The surface that this nanobody covers on [ribosomal protein bS18]-alanine N-acetyltransferase, from an unclassified Nitrospirota bacterium, is formed by strands, helices and their adjoining loops. It combines a hydrophobic patch with charged side chains and exposed backbone. All structures and binding effects described here are computational estimates, which experiments would have to confirm.

Target sequence: MPEILIREMQVSDIPDVLQIEHMSFTTPWSKDAFLNEIHKLYSFTKVAVLGDNIIGYICINHIMDEGHILNLAVHPDFRRQGIATKLVEDVLNGFKEIDCRHLYLEVRVSNLEAKKFYERLGFRVMGTKKDYYTYPIEDAVIMMRGL

Starting nanobody: QVQLVESGGGLVQAGGSLRLSCAASGRTDSLEYMGWFRQAPGKEREIVGAIELAGGSTYYADSVRGRVTISRDYAQNTVYLQMNSLKPEDTAVYYCAAARYGFRKLAKQLKRWKYWGQGTQVTVSS

The predicted pose of the binder on its target:
Amino acid sequence: MPEILIREMQVSDIPDVLQIEHMSFTTPWSKDAFLNEIHKLYSFTKVAVLGDNIIGYICINHIMDEGHILNLAVHPDFRRQGIATKLVEDVLNGFKEIDCRHLYLEVRVSNLEAKKFYERLGFRVMGTKKDYYTYPIEDAVIMMRGL
Amino acid sequence: QVQLVESGGGLVQAGGSLRLSCAASGRTDSLEYMGWFRQAPGKEREIVGAIELAGGSTYYADSVRGRVTISRDYAQNTVYLQMNSLKPEDTAVYYCAAARYGFRKLAKQLKRWKYWGQGTQVTVSS
């Protein structure tokens, strides 16, 4: 059985990444948004690959001593198989022993599944941002963990 | 455990070329990155370049840009450093390194490179 590999996102991955993005979010990132993240100096992107198939991705930035998970998704057919965990853990391990002290993220207050997922990975609620999301308008929960 | 063994170092005239090899053995299936570093006398160890093993993406330091190429042998766990147009300033001990995790954009940060070879001397004469 091929195992799940984590590697850096490449421009050629973007069509498959976009397909997952559109299946996953009401306000999906554009092609240009993913292209920009691949090229930005302080942005870091990885994909999960099974065989030749892109099955998940993570986008994060690292500025000074803070990392921010900007986007995380897994193909619907591959959910609940620990792939999101593998992506987050790869990034956490990649930032250990450098000047990154915290990882932050936002989730919709209504997204209890994502909140529980991040709590299992050691993130804790640190506050909220009013009307952070659109379509529909909704507050965000801010979550953080140390490294 | 991972062991890294460099070879191919030696004396070369300025303008010449040299190919270094790094063979990895042991538990290499967990490695995501391999790279080359160098250290001249009295200077800090610095990255030369790195490769992501699964994706093949490479990084090269500005000081060697256009003069070096990192490649790998997919059948063997071996990474090569091809160096062309060598200068006396390239004289250093060259080290192979490997890492389980990381990002190409952060390759120059030494702390994440868990495994190191013993180094091979490259001397460039004028």
């Amino acid at each position: 059985m091929p195992e799940i590999l984590i590697r850096e996102m490449q421009v050629s991955d973007i069509p498959d990444v976009l397909q997952i993005e559109h299946m996953s979010f009401t306000t999906p990132w554009s092609k240009d948004a993913f292209l920009n993240e691949i090229h930005k100096l302080y942005s870091f992107t990885k994909v999960a690959v099974l065989g030749d198939n892109i099955i998940g991705y993570i986008c994060i930035n690292h500025i000074m001593d803070e990392g921010h998970i900007l986007n995380l998704a897994v193909h619907p057919d591959f959910r609940r198989q620990g792939i999101a965990t593998k992506l987050v853990e790869d990034v956490l391990n990649g930032f250990k022993e450098i000047d990154c002290r915290h990882l932050y993220l936002e989730v919709r207050v209504s997204n209890l599944e994502a909140k529980k997922f991040y709590e299992r990975l050691g993130f804790r609620v640190m506050g909220t941002k009013k009307d952070y999301y659109t379509y529909p308008i909704e507050d965000a929960v801010i979550m953080m963990r140390g490294l | 455990q991972v062991q890294l063994v460099e070879s191919g170092g030696g004396l070369v005239q300025a303008g010449g070329s040299l190919r270094l090899s790094c063979a990895a053995s042991g538990r290499t299936d967990s490695l995501e990155y391999m790279g080359w570093f160098r250290q001249a006398p009295g200077k800090e160890r610095e990255i030369v370049g790195a490769i992501e093993l699964a994706g093949g993406s490479t990084y090269y330091a500005d000081s060697v840009r256009g003069r070096v190429t990192i490649s790998r042998d997919y059948a063997q766990n071996t990474v090569y450093l091809q160096m062309n147009s060598l200068k006396p300033e390239d004289t250093a001990v060259y080290y192979c390194a490997a890492a389980r995790y990381g990002f190409r954009k952060l390759a120059k940060q030494l702390k994440r490179w868990k495994y190191w070879g013993q180094g091979t001397q490259v001397t460039v004469s004028s």

Residues are numbered sequentially along each chain, without an antibody numbering scheme. Each design makes one substitution in the current lead, the best design so far, which is initially the starting nanobody.

## Design 1: Y101R

Tyr101, in the binder's CDR3, rests against the target's helical residues Asp90 and Asn93. With arginine in its place, the nanobody is predicted to bind far worse. No reliable bound arrangement emerges, so a need for the ring's packing against this helix can only be inferred.

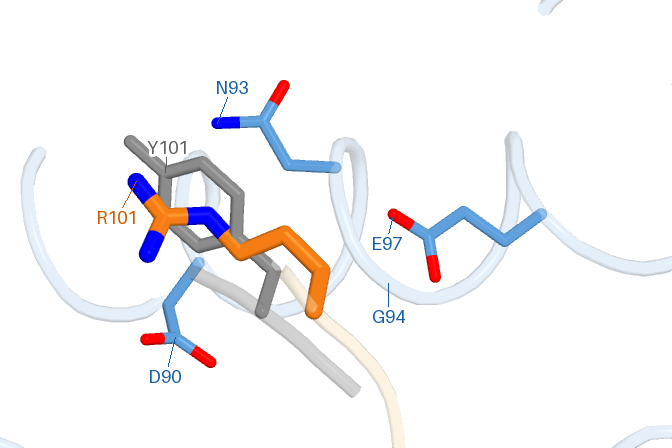
Y101R is shown near target Asp90, Asn93, Gly94 and Glu97, with the old side chain in gray, the new one in orange and target residues in blue. The close-ups each come from a single predicted structure, whose polar contacts are dashed; the description keeps to bonds found in a majority of the models.

## Design 2: S57L

Leucine replaces Ser57 of CDR2, which only grazes target Gln10. Predicted affinity rises, and S57L becomes the current lead. Leu57 lies against both Glu8 and Gln10 of the target, probably because its longer, nonpolar side chain can reach their hydrocarbon portions.

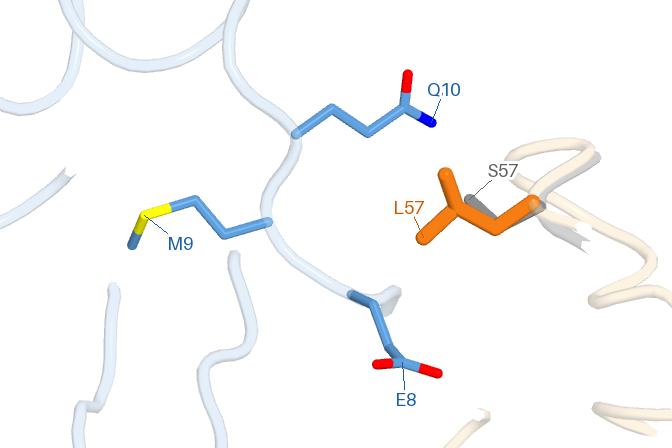
S57L is shown with target Glu8, Met9 and Gln10.

## Design 3: L110E

Leu110 in CDR3, which has no persistent contact with the target, is changed to glutamate. Predicted binding is essentially unchanged, and the substitution is not kept. Glu110 finds no steady partner either, suggesting that this position lies outside the interface.

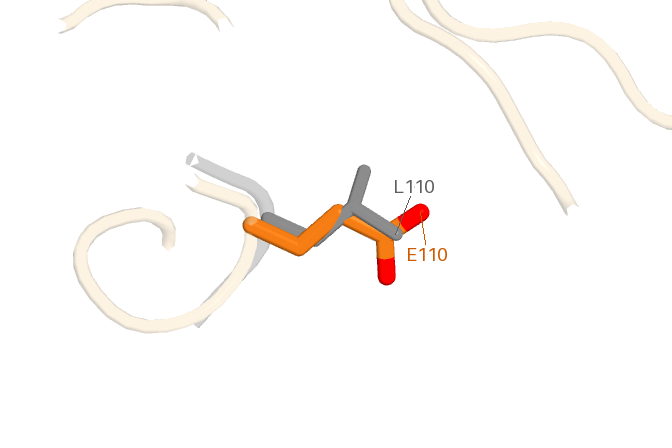
L110E is shown with no target residue near enough to be drawn.

## Design 4: G55T

Gly55 in CDR2 hydrogen-bonds through its backbone to target Gln10. Threonine here gives a poorer predicted binder. Thr55 meets target Arg7 but loses the Gln10 bond. Elsewhere, binder Phe103 loses contact with target Val91 and Gly94, although binder Tyr33 gains a hydrogen bond to target Lys46 and binder Arg104 a salt bridge to target Glu8. Adding a side chain may disturb the loop and shift how the nanobody sits.

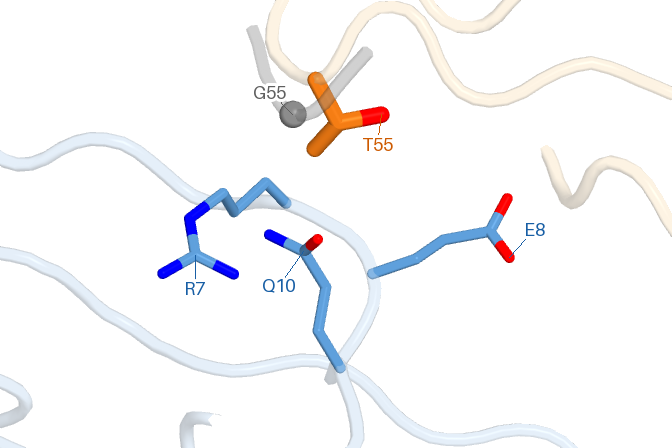
G55T is shown with target Arg7, Glu8 and Gln10.

## Design 5: K105V

Valine replaces Lys105 of CDR3, which lies against target Phe44 and hydrogen-bonds to the target backbone at Glu37, Ile38, Lys40 and Ser43. Predicted affinity falls sharply, and the complex cannot be modelled with confidence. Lysine's terminal ammonium group can donate hydrogen bonds to a cluster of backbone carbonyls, an anchor that short, nonpolar valine presumably cannot replace.

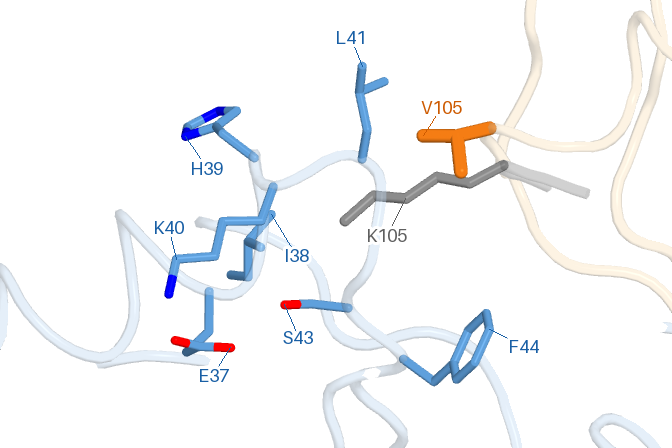
K105V is shown with target Glu37, Ile38, Lys40, Ser43 and Phe44.

## Design 6: G55Y

Binder Gly55, the backbone partner of target Gln10, now becomes tyrosine. The result is a much poorer predicted binder. Its placement on the target is too uncertain for contacts to be assigned, but a bulky ring plausibly conflicts with the close approach or loop shape that glycine allows.

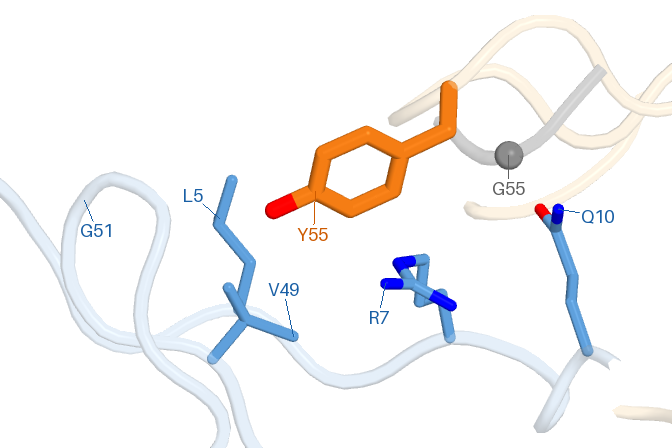
G55Y is shown with target Leu5, Arg7, Gln10, Val49 and Gly51.

## Design 7: F103M

Phe103 of CDR3 nestles among target Phe44, Lys46, Val91, Gly94 and Phe95. When methionine takes its place, predicted affinity falls steeply. Met103 touches only target Glu8 and Phe44. Despite some new contacts elsewhere, binder Gly55 and Tyr101 also lose their original partners. The flexible chain seems unable to fill this largely hydrophobic pocket as the rigid ring does.

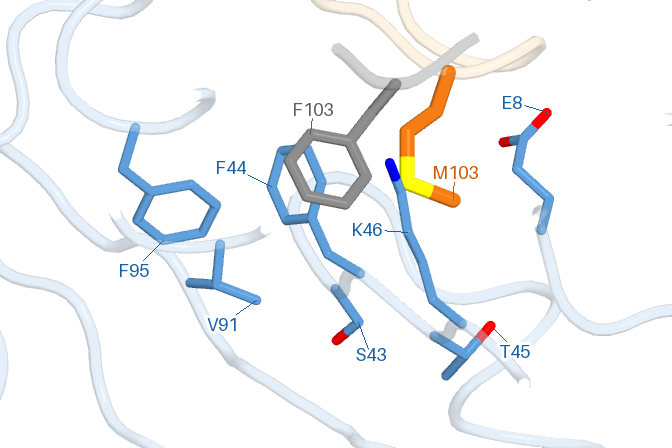
F103M is shown with target Glu8, Phe44, Lys46, Val91 and Phe95.

## Design 8: E32Q

Glutamine replaces Glu32 of CDR1, which forms a salt bridge with target Lys46 and sits near the similarly negative target Asp90. This design is predicted to bind better, making E32Q/S57L the current lead. Gln32 hydrogen-bonds to both target residues, and binder Ala54 gains contact with target Arg7. The neutral amide probably relieves repulsion from the aspartate while still engaging the lysine, which appears to outweigh the lost salt bridge.

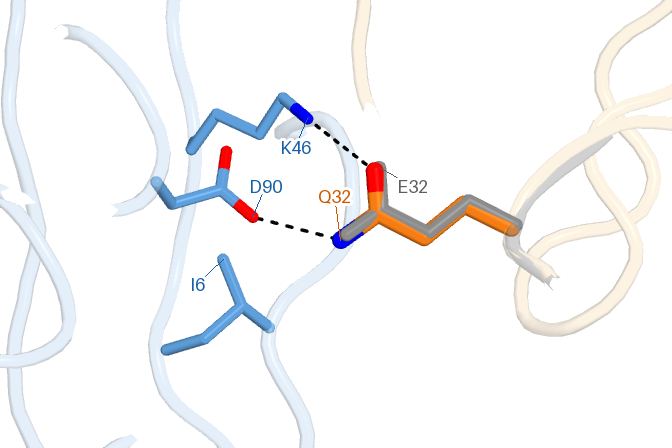
E32Q is shown with target Ile6, Lys46 and Asp90.

## Design 9: Y101V

Binder Tyr101, still resting on target Asp90 and Asn93, is shortened to valine. Predicted affinity falls. Val101 touches target Asn93 and Gly94 but not Asp90, and binder Ala54 and Gln109 lose their packing. Together with the arginine result, this suggests that the helix favors a broad ring over a small branched or long charged side chain.

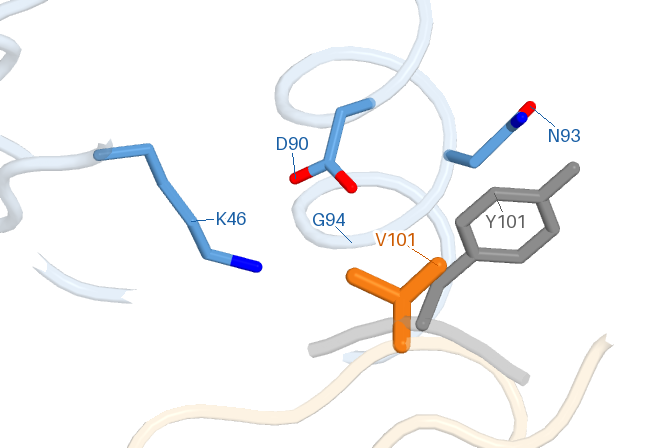
Y101V is shown with target Lys46, Asp90, Asn93 and Gly94.

## Design 10: Q109E

Gln109 of CDR3, which leans on target Ile98, becomes glutamate. The design is predicted to bind about as well as the current lead, which stays in place. Glu109 keeps the same contact, so this packing probably depends more on shape than on charge.

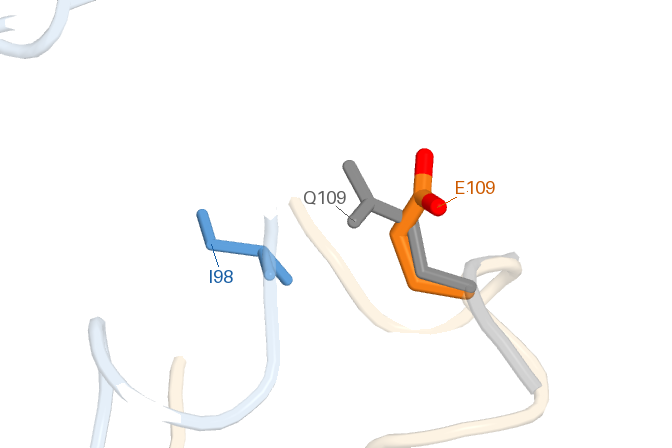
Q109E is shown with target Ile98.

## Design 11: R112H

Histidine replaces Arg112, a CDR3 residue in marginal contact with target Glu97. Predicted affinity hardly moves, and arginine is retained. His112 likewise only brushes the glutamate, while binder Gln109 slips off target Ile98. Neither contact appears to contribute much.

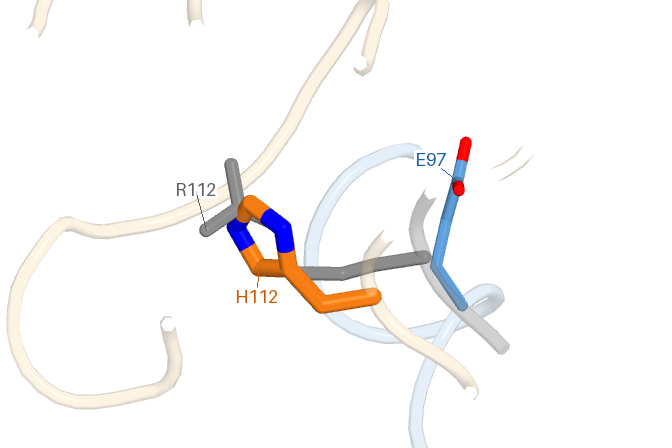
R112H is shown with target Glu97.

## Design 12: G55D

Aspartate is substituted for binder Gly55, whose backbone bonds to target Gln10. The nanobody is predicted to bind worse. Asp55 still hydrogen-bonds to Gln10, and binder Phe103 gains contact with target Glu8, so the contacts do not explain the decline. The results for threonine, tyrosine and aspartate together suggest that the loop relies on glycine's small size or backbone freedom.

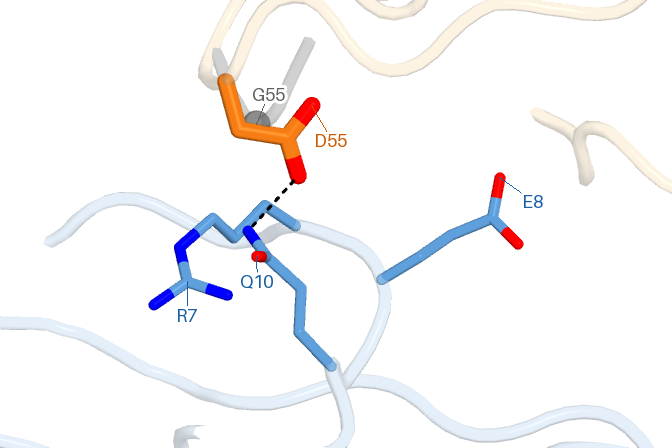
G55D is shown with target Arg7, Glu8 and Gln10.

## Design 13: E52I

Glu52 of CDR2 lies against target Arg7 and Glu8 and hydrogen-bonds to the Glu8 backbone, with the two negative charges close together. Substituting isoleucine produces a far poorer predicted binder. Ile52 retains only the packing against Glu8. Binder Gly55 and Gln109 also lose their contacts, though Tyr33 gains a bond to target Lys46. The lost backbone hydrogen bond likely matters more than any relief of repulsion; E32Q, by contrast, removes a charge while preserving hydrogen bonding.

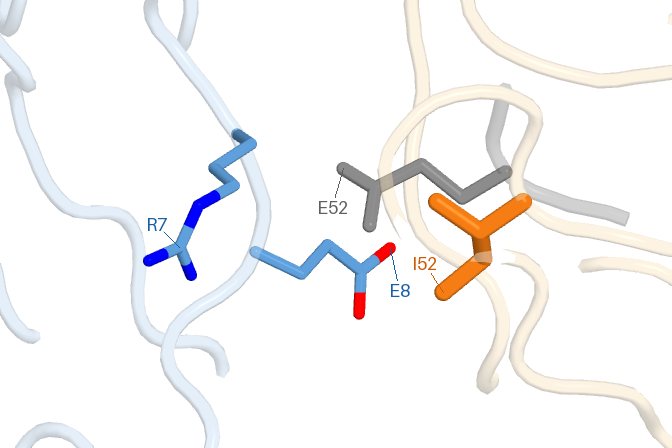
E52I is shown with target Arg7 and Glu8.

## Design 14: K105T

Threonine replaces binder Lys105, which in the current lead contacts target Phe44 and bonds to the target backbone at Ile38, Lys40 and Ser43. Predicted affinity falls. Thr105 scarcely reaches Phe44 and makes none of those bonds, and a new salt bridge from binder Arg104 to target Glu8 does not compensate. Like valine, threonine is probably too short, even though it is polar.

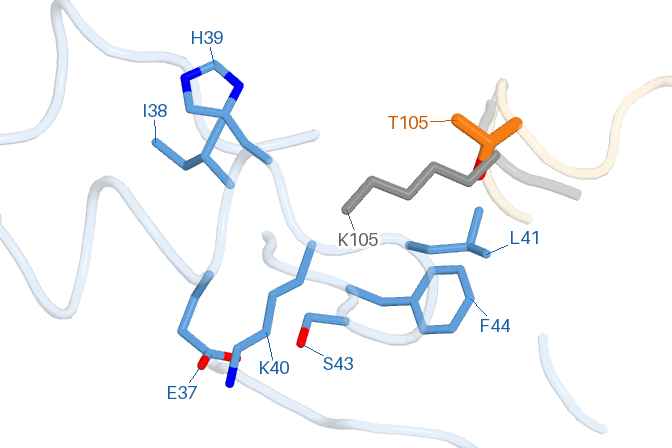
K105T is shown with target Ile38, Lys40, Ser43 and Phe44.

## Design 15: R104F

Arg104 of CDR3, which hydrogen-bonds through its backbone to target Glu8, is exchanged for phenylalanine. This is a better predicted binder and becomes the current lead. Phe104 keeps the backbone bond and adds packing against Glu8. Binder Tyr33 also settles against Glu8 and bonds to target Lys46, while binder Glu52 and Gln109 lose contact with target Arg7 and Ile98, respectively. Closer packing around Glu8 is the likely source of the gain.

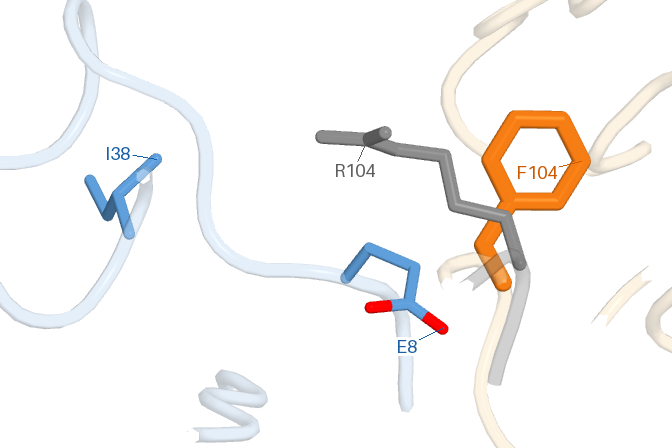
R104F is shown with target Glu8 and Ile38.

## The resulting interface

The best design overall is E32Q/S57L/R104F, which has a confidently modelled interface and is predicted to bind far better than the starting nanobody.

Final nanobody: QVQLVESGGGLVQAGGSLRLSCAASGRTDSLQYMGWFRQAPGKEREIVGAIELAGGLTYYADSVRGRVTISRDYAQNTVYLQMNSLKPEDTAVYYCAAARYGFFKLAKQLKRWKYWGQGTQVTVSS

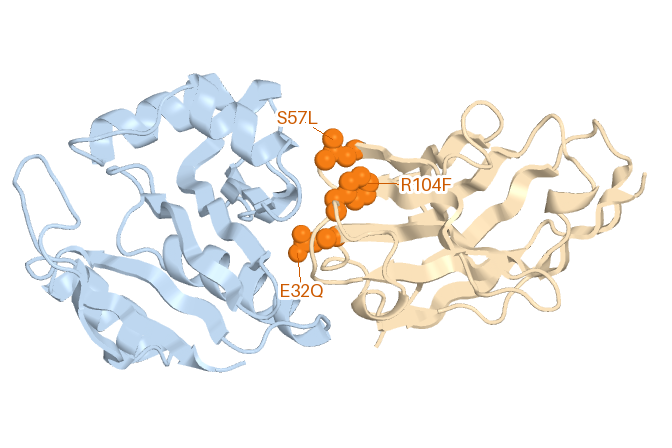
The final complex is shown with the target in pale blue, the binder in pale orange and the E32Q/S57L/R104F side chains as orange spheres.

The predictions favor a binder anchored by CDR3. This means an aromatic ring at 103 in the pocket around target Phe44, Val91 and Phe95, a long lysine at 105 to reach the target backbone, and tyrosine at 101 against the helix. In CDR2, they favor glycine at 55 and a hydrogen-bonding glutamate at 52. Nonpolar packing around target Glu8, supplied by leucine at 57 and phenylalanine at 104, adds to predicted affinity, as does a neutral amide at 32 that bridges target Lys46 and Asp90.

Binder positions 109, 110 and 112 tolerate the one substitution tried at each, without predicted benefit. The predictions argue against removing the rings at 101 and 103, shortening residue 105, adding a side chain at 55, or giving up the hydrogen bond at 52 to eliminate a like charge.